Nanobody Design Against a Nucleotidyltransferase Family Protein

The target is a nucleotidyltransferase family protein from Paenibacillaceae.

Target sequence: MNSVERLIEVLSRISHAIGNPSVPWVVGGSGGLLLQGIQLPAPPRDLDLYVDEQEAAIVHRALAAYAVDEPAYSSTGMYRSLLSHYRIENMDVELVSGFEVSAGEELYRTEVRDVLWPLGLKPAPGVGDYRVVPLAHELVFNMLREREDRLKLIAAAIAAEPKAALPAFEMLIARNRFSASFVSRLQSVLSCKDGES

Starting nanobody, with each chain numbered sequentially: QVQLVETGGGLVQPGGSLKLSCAASGSIDIMGRAGWYRQAPGKQRELVATMLSDGTTFSEDSVKGRFTISRDNAKNTVYLQMNSLKPEDTAVYYCNALILVRVLRFYWGQGTQVTVSS

Co-folded model of the target and the binder:
């Protein structure tokens, strides 16, 4: 079973356990990138799930049989969230609830129900109830945490289908009111290499 | 080659009005989110108002009720109607837009000066 098939199997089990397609939850991080066809140097060792804080308890209760801890607030460096962890089919799963990222003057507050889920990539019919976070989210997130290796891969994927990325970019910038300097950095990251120098 | 060109700045008395325009020149596929920023002397450039491609708008509290952003997609132009102007609105106003031609890029205009003084 390849890495993508293994992720889909674990996500299908999570979808079944939640059992409610009205609960918005999304897949991000390395797993989300792999599910979108982005080549990673190594297969994901864990699976990152995101919800809004108000959905954390419902999801945790649904996954209680797999839980290795209880939801607890974490505020480390640039990140703030309510975290809980699960072991499902020998895969580590992290539920990140109410995710916030602070870097300099920027504050990115994720909105799963209102932004990431509606703009997320749907799986094939019958596969599960989740969505995969938009590439625009991953670009912004990896800019904030300065993952240059990830930025190149994500920018290339966006460049392949730029029209598809537009709605999520405009929504994320408007909802989080990123600074003029951050918008200028986005321009640099999104620019194709033109062959100038 | 895409350029954003701002017009409509100038000198106006307190309580007056101005309408700024920002037109995208060149062939573009989609103009997405577009907005206005301003920079007063010695300050950072700050967001004033923004409009998404679907017409949704956001404005900073300091201008809410006085400034109205609008757009004409057929002309690839965004507007800022500025009413009840105050001396504190004095700044260079910059247009910024997310534009698709072949790739997604953010574009800045060169700025237009607005001066509110008696």
């Amino acid at each position: 079973m390849n890495s993508v098939e293994r992720l889909i199997e674990v996500l299908s089990r999570i979808s079944h356990a939640i059992g409610n397609p009205s609960v918005p939850w999304v897949v991000g991080g390395s797993g989300g990138l792999l599910l979108q066809g982005i080549q990673l140097p190594a297969p994901p060792r864990d699976l990152d799930l995101y919800v809004d804080e108000q959905e954390a308890a419902i999801v945790h209760r649904a996954l209680a049989a797999y839980a290795v801890d209880e939801p607890a607030y974490s505020s480390t460096g640039m990140y703030r969230s309510l975290l809980s962890h699960y072991r499902i089919e020998n895969m580590d799963v992290e539920l990140v609830s109410g995710f916030e990222v602070s870097a300099g003057e920027e504050l990115y507050r994720t909105e799963v129900r209102d932004v990431l889920w509606p703009l997320g990539l749907k799986p094939a019919p019958g596969v599960g109830d989740y969505r995969v976070v938009p590439l625009a989210h991953e670009l912004v997130f990896n800019m904030l945490r300065e993952r240059e290796d990830r930025l190149k891969l994500i920018a290339a994927a966006i460049a392949a289908e730029p029209k598809a990325a537009l709605p999520a970019f405009e929504m994320l910038i408007a909802r989080n009111r990123f600074s003029a300097s951050f918008v200028s950095r986005l321009q640099s990251v999104l620019s194709c290499k033109d062959g100038e120098s | 080659q895409v350029q954003l060109v701002e017009t409509g700045g100038g000198l106006v008395q307190p309580g007056g009005s101005l309408k700024l325009s920002c037109a995208a020149s060149g062939s573009i596929d989609i103009m997405g989110r577009a907005g206005w920023y301003r920079q007063a002397p010695g300050k950072q450039r700050e967001l004033v108002a923004t409009m998404l491609s679907d017409g949704t708008t956001f404005s900073e509290d300091s201008v809410k009720g006085r400034f109205t952003i609008s757009r004409d997609n057929a002309k690839n132009t965004v507007y800022l109607q500025m009413n009840s102007l105050k001396p504190e609105d004095t700044a260079v106003y910059y247009c910024n837009a997310l534009i698709l031609v072949r790739v997604l890029r953010f574009y800045w205009g060169q700025g237009t000066q607005v001066t509110v003084s008696s």

Nothing here is measured in a lab: every structure is predicted, and every effect is judged from the model's score for the interface.

1. Problem: What do I30W, T50F, L100Y and V103W do to the starting nanobody? Solution: They are expected to hurt greatly, so the start remains the running best. Binder I30 originally rests on target K163 and L166, and binder L100 on target P162 and K163. With four new aromatic rings, the model cannot place the nanobody reliably. Crowding is plausible, but no single mutation can be blamed.

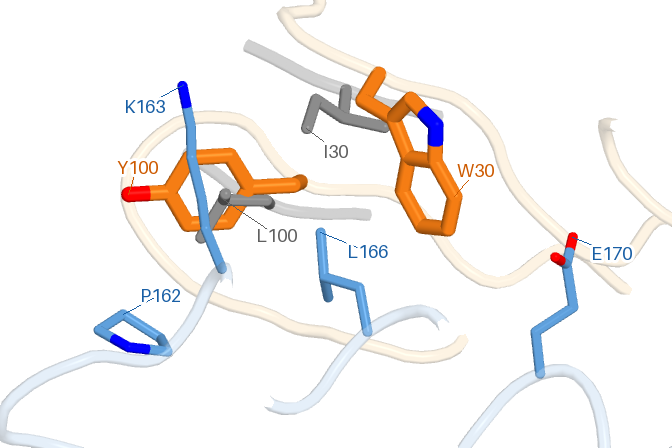
Binder L100Y and I30W, old side chains in gray and new in orange, with target P162, K163, L166 and E170 in blue. The close-ups each come from a single predicted structure, whose polar contacts are dashed; the discussion ignores those that don't recur across predictions.

2. Problem: How do I30Y, G32I, L98T and L100I fare? Solution: This variant is far inferior by the score and is dropped. Binder I30 and L100 change again, along with G32 and L98, which both graze target L166 and E170. No dependable complex emerges. One possibility is that isoleucine needs more room than the glycine site offers.

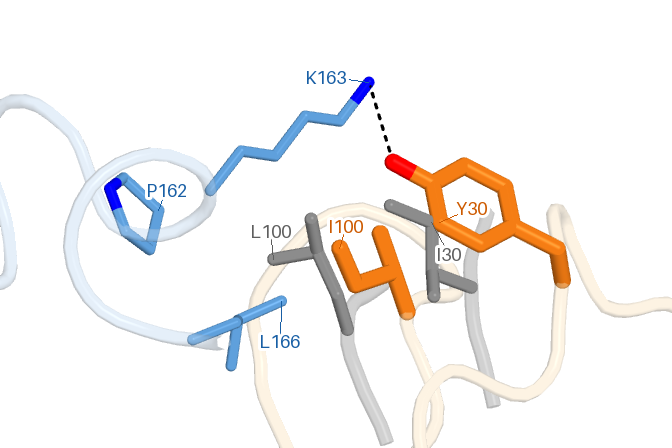
Binder L100I and I30Y beside target P162, K163 and L166.

3. Problem: What follows from R33L and F58Y? Solution: By the model, the nanobody is much more likely to bind, and it becomes the running best. Binder L33 keeps arginine's packing against target E170 and I173 and its backbone hydrogen bond to E170, suggesting that the positive charge is unnecessary. Binder Y58 still lies against target A174 and R175 and adds a hydrogen bond to R175, while binder L47 now meets target R177. Either mutation, or both, could supply the gain.

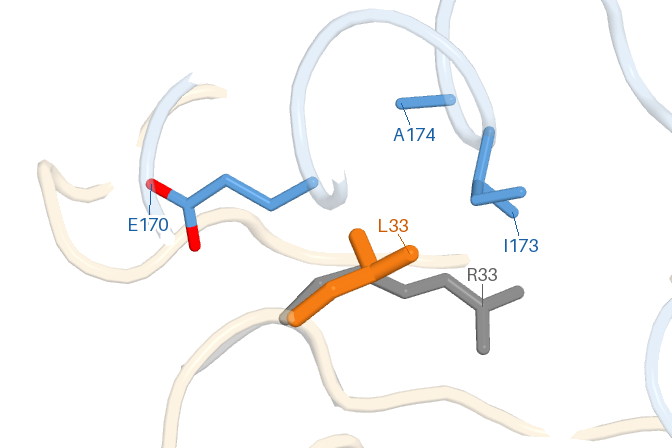
Binder R33L with target E170, I173 and A174.

4. Problem: Do I30S, L52P, L100V and L104I help or hurt? Solution: They are expected to hurt badly and are discarded. Binder S30 only brushes target K163 and L166, and binder P52 keeps target E170 but loses M171 and A174. Binder V100 and I104 shift partners, and binder D29 gains a salt bridge to target K163. The new contacts apparently cannot offset the lost packing or proline's constraint on the backbone.

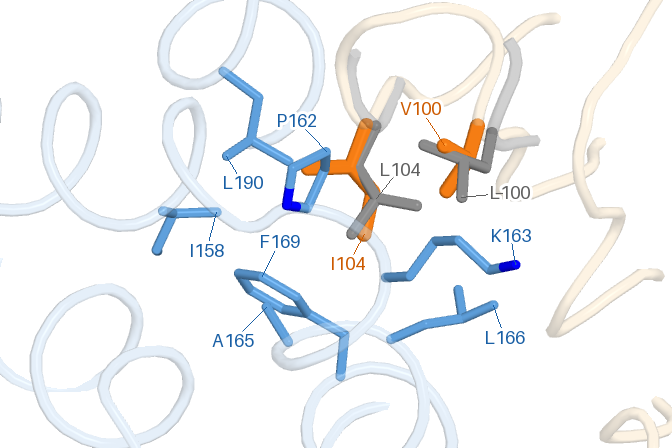
Binder L104I and L100V among target I158, P162, K163, A165, L166, F169 and L190.

5. Problem: What is the effect of G32I, L33Y, T50F and S59D? Solution: The model finds binding far less likely, and the running best stands. Binder L33 had fitted against target E170 and I173, with the other three positions only skimming the target. The variant has no trustworthy placement, perhaps because three enlarged side chains hold it away from the helix.

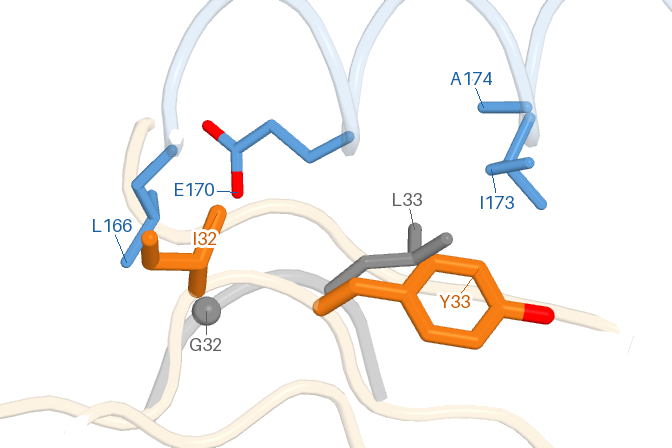
Binder L33Y and G32I, overlaid on the earlier pose, with target L166, E170, I173 and A174.

6. Problem: How does a variant with G32L, S53D, L98Y and F106W compare? Solution: By the score it is far inferior, so it is set aside. Binder S53 had hydrogen bonded to target E170, which aspartate could repel. Binder F106 had nestled among target I173, V183, L186, Q187 and L190, where tryptophan may be too large. The new arrangement is too uncertain to confirm either idea.

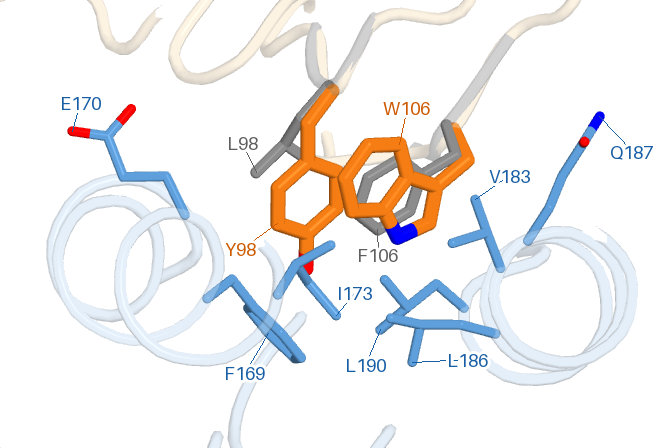
Binder F106W and L98Y, overlaid on the earlier pose, with target F169, E170, I173, V183, L186, Q187 and L190.

7. Problem: What do I28V and G32A bring? Solution: The pair is expected to hurt and is not kept. Binder position 28 has no lasting target contact with either residue. Binder A32 settles against target E170, but binder L52 loses target A174 and binder L104 loses target A165. A small shift of the loops, caused by either mutation, might account for this.

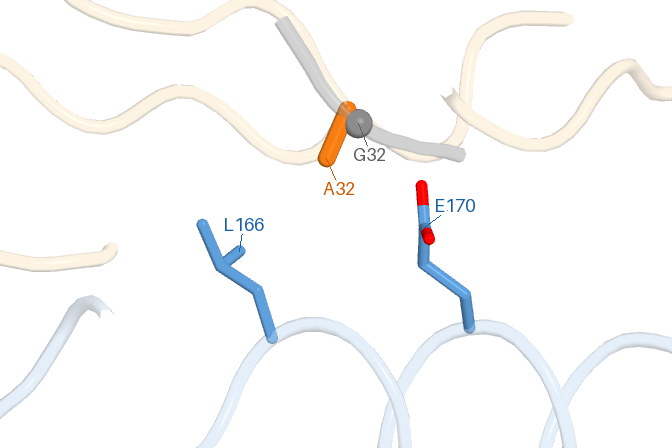
Binder G32A next to target L166 and E170.

8. Problem: What happens with G32F, L52H, S53R and L104T? Solution: Binding becomes much less likely by the model, leaving the running best unchanged. The mutations replace binder S53, a hydrogen-bond partner of target E170, and two packing leucines, including binder L104 on target A165, L166 and F169. No clear docking is predicted, so crowding and lost hydrophobic contact remain conjectures.

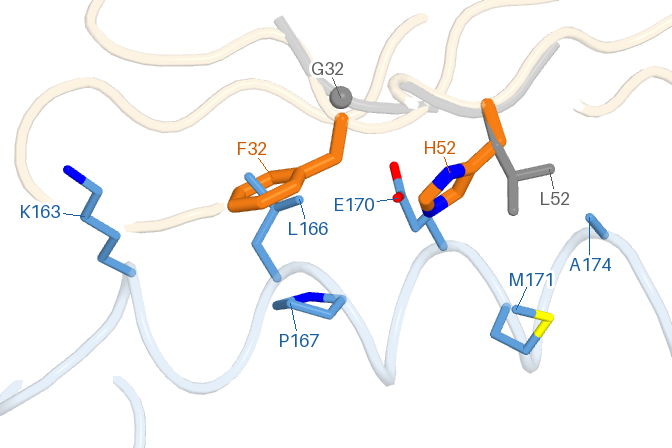
Binder L52H and G32F, overlaid on the earlier pose, with target K163, L166, P167, E170, M171 and A174.

9. Problem: Where do T56D, R102K, V103G and F106L lead? Solution: The variant is superior by the score, and all four mutations carry forward. Binder L106 retains target V183, L186 and Q187, including the backbone hydrogen bond to Q187, but gives up I173 and L190. The other three positions make little or no contact. Binder L98 now presses on target F169 and E170, while binder E60 loses its salt bridge to target R177. The CDR3 loop may seat better, though the contacts do not single out a cause.

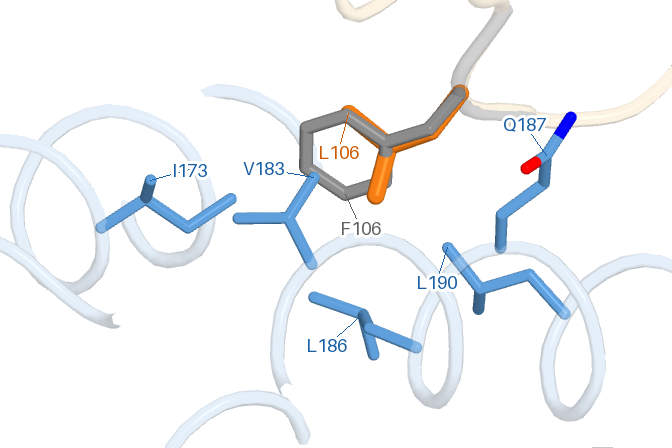
Binder F106L among target I173, V183, L186, Q187 and L190.

10. Problem: How do G32T, L52P, Y58F and R105H affect the running best? Solution: They are expected to hurt severely, and none is kept. Binder T32 gains packing on target L166, but binder P52 hardly reaches the target. Without the hydroxyl, binder F58 loses the hydrogen bond to target R175 and lies against R177. Binder H105 lacks arginine's salt bridge to target D194. Proline again coincides with lost packing, making it a reasonable suspect.

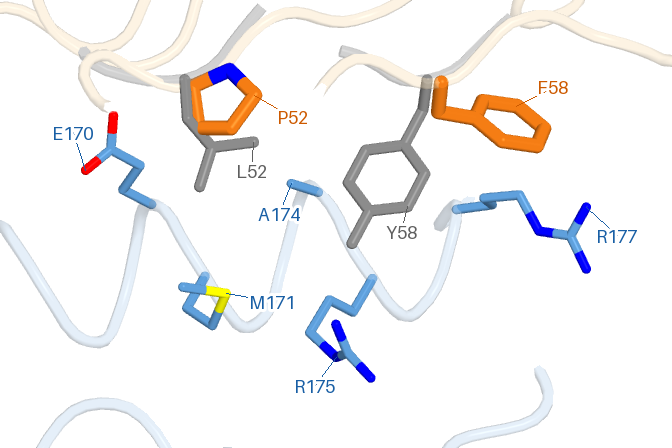
Binder L52P and Y58F with target E170, M171, A174, R175 and R177.

11. Problem: What comes of L33A, T50A, L52V and Y58L? Solution: The result is far inferior by the score and is abandoned. All four binder side chains shrink where they had faced the target stretch from E170 to R175, and the model finds no convincing fit. Trimming them together probably removes too much contact surface.

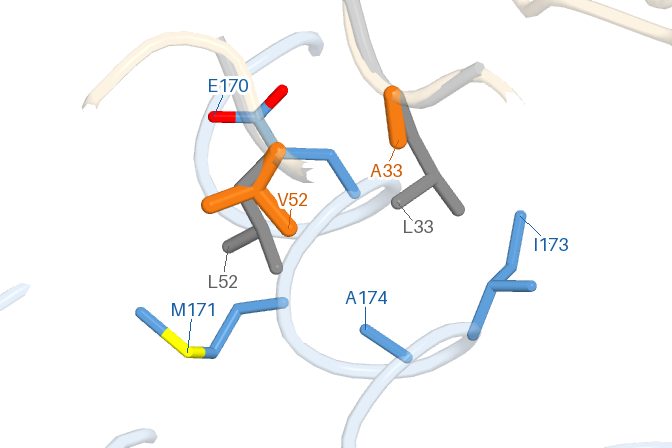
Binder L33A and L52V, overlaid on the earlier pose, with target E170, M171, I173 and A174.

12. Problem: How does the nanobody respond to L52F, L98H, L100I and R105T? Solution: It is far less likely to bind, by the model, so the running best holds. Three binder leucines that lined the target helix between P162 and A174 are replaced, as is the arginine paired with target D194. Their shapes may matter, but without a reliable structure the cause stays open.

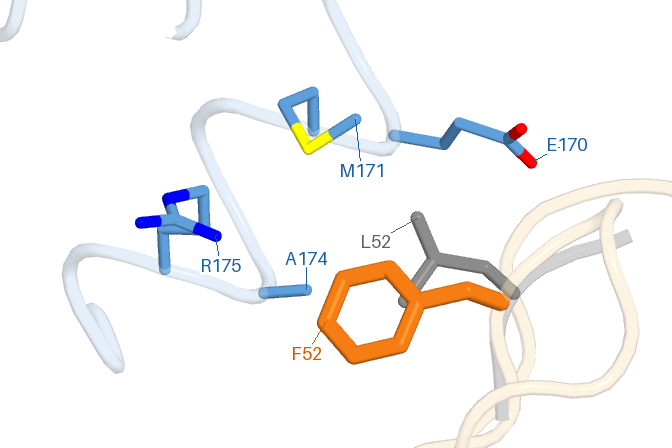
Binder L52F, overlaid on the earlier pose, with target E170, M171, A174 and R175.

13. Problem: What results from G32A, L52A, V101G and R105H? Solution: Together they are expected to help, giving a new running best. Binder A32 and L100 both gain packing on target L166. Binder A52 keeps only target E170, binder H105 gives up the salt bridge to target D194, and binder G101 has no stable contact. G32A was part of a losing pair in variant 7, so its value may depend on its neighbors; a smaller residue at 52 could make room for it.

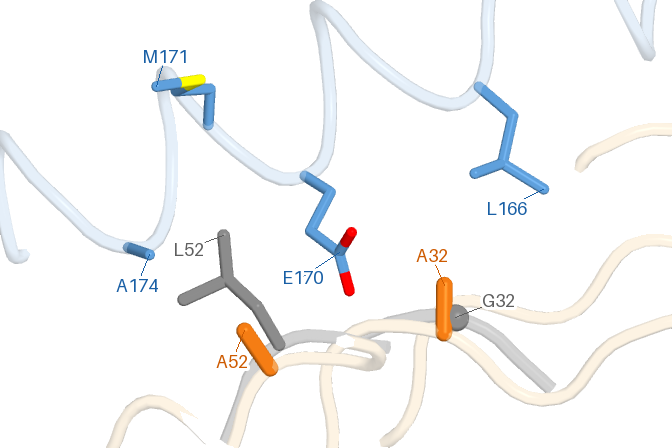
Binder L52A and G32A beside target L166, E170, M171 and A174.

14. Problem: Do L98T and Y107W help or hurt? Solution: They are expected to hurt a great deal and are rejected. Binder L98 had covered target F169 and E170, whereas binder Y107 only grazed target Q187. The model no longer settles on a complex. Shorter, polar threonine may leave that patch poorly covered, although the tryptophan could also be responsible.

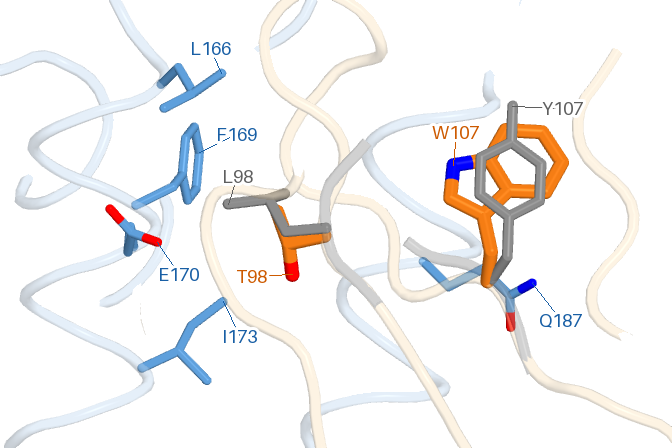
Binder L98T and Y107W, overlaid on the earlier pose, with target L166, F169, E170, I173 and Q187.

15. Problem: What do I30T, A34V, H105R and L106F do? Solution: The variant is inferior by the score and is not adopted. Binder T30 still meets target L166, binder V34 makes no lasting contact, and binder R105 rests on target S191 without regaining its salt bridge. Binder F106 adds target F169 and L190 but loses the backbone hydrogen bond to Q187. Phenylalanine made that bond in earlier designs, so any penalty seems to depend on context.

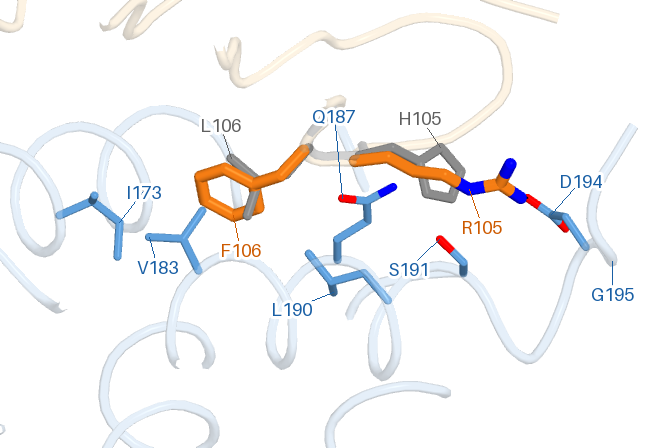
Binder L106F and H105R with target I173, V183, Q187, L190, S191, D194 and G195.

The best design overall is variant 13, far superior to the start by the score and with a confidently predicted interface. It carries G32A, R33L, L52A, T56D, F58Y, V101G, R102K, V103G, R105H and F106L.

Final sequence: QVQLVETGGGLVQPGGSLKLSCAASGSIDIMALAGWYRQAPGKQRELVATMASDGDTYSEDSVKGRFTISRDNAKNTVYLQMNSLKPEDTAVYYCNALILGKGLHLYWGQGTQVTVSS

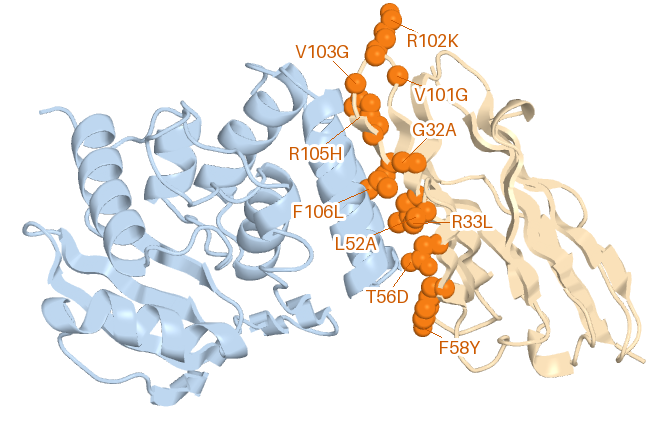
The final complex, with the target pale blue, the binder pale orange and side chains that differ from the start as orange spheres.

Because mutations always come in groups, preferences at single positions are inferences. The predictions favor aliphatic side chains along the target helix from P162 to A174: binder I30, L33, L98, L100 and L104. They also favor binder L106 against target I173, V183, L186 and Q187. Binder Y37, R45 and W108 cover target A180, while binder L47 and Y58 end up against target R177.

The modelled hydrogen bonds worth preserving run from binder L33 and S53 to target E170, from binder L106 to target Q187, and from binder W108 to target S184. The salt bridges to target R177 and D194 appear dispensable.

On the binder, the predictions favor glycine or alanine at 32, with alanine faring best in the set that includes A52. They disfavor combinations that bring larger residues to 32, aromatics to 30 or 50, proline to 52 or charge to 53, and those that replace the leucines at 33, 98, 100 or 104.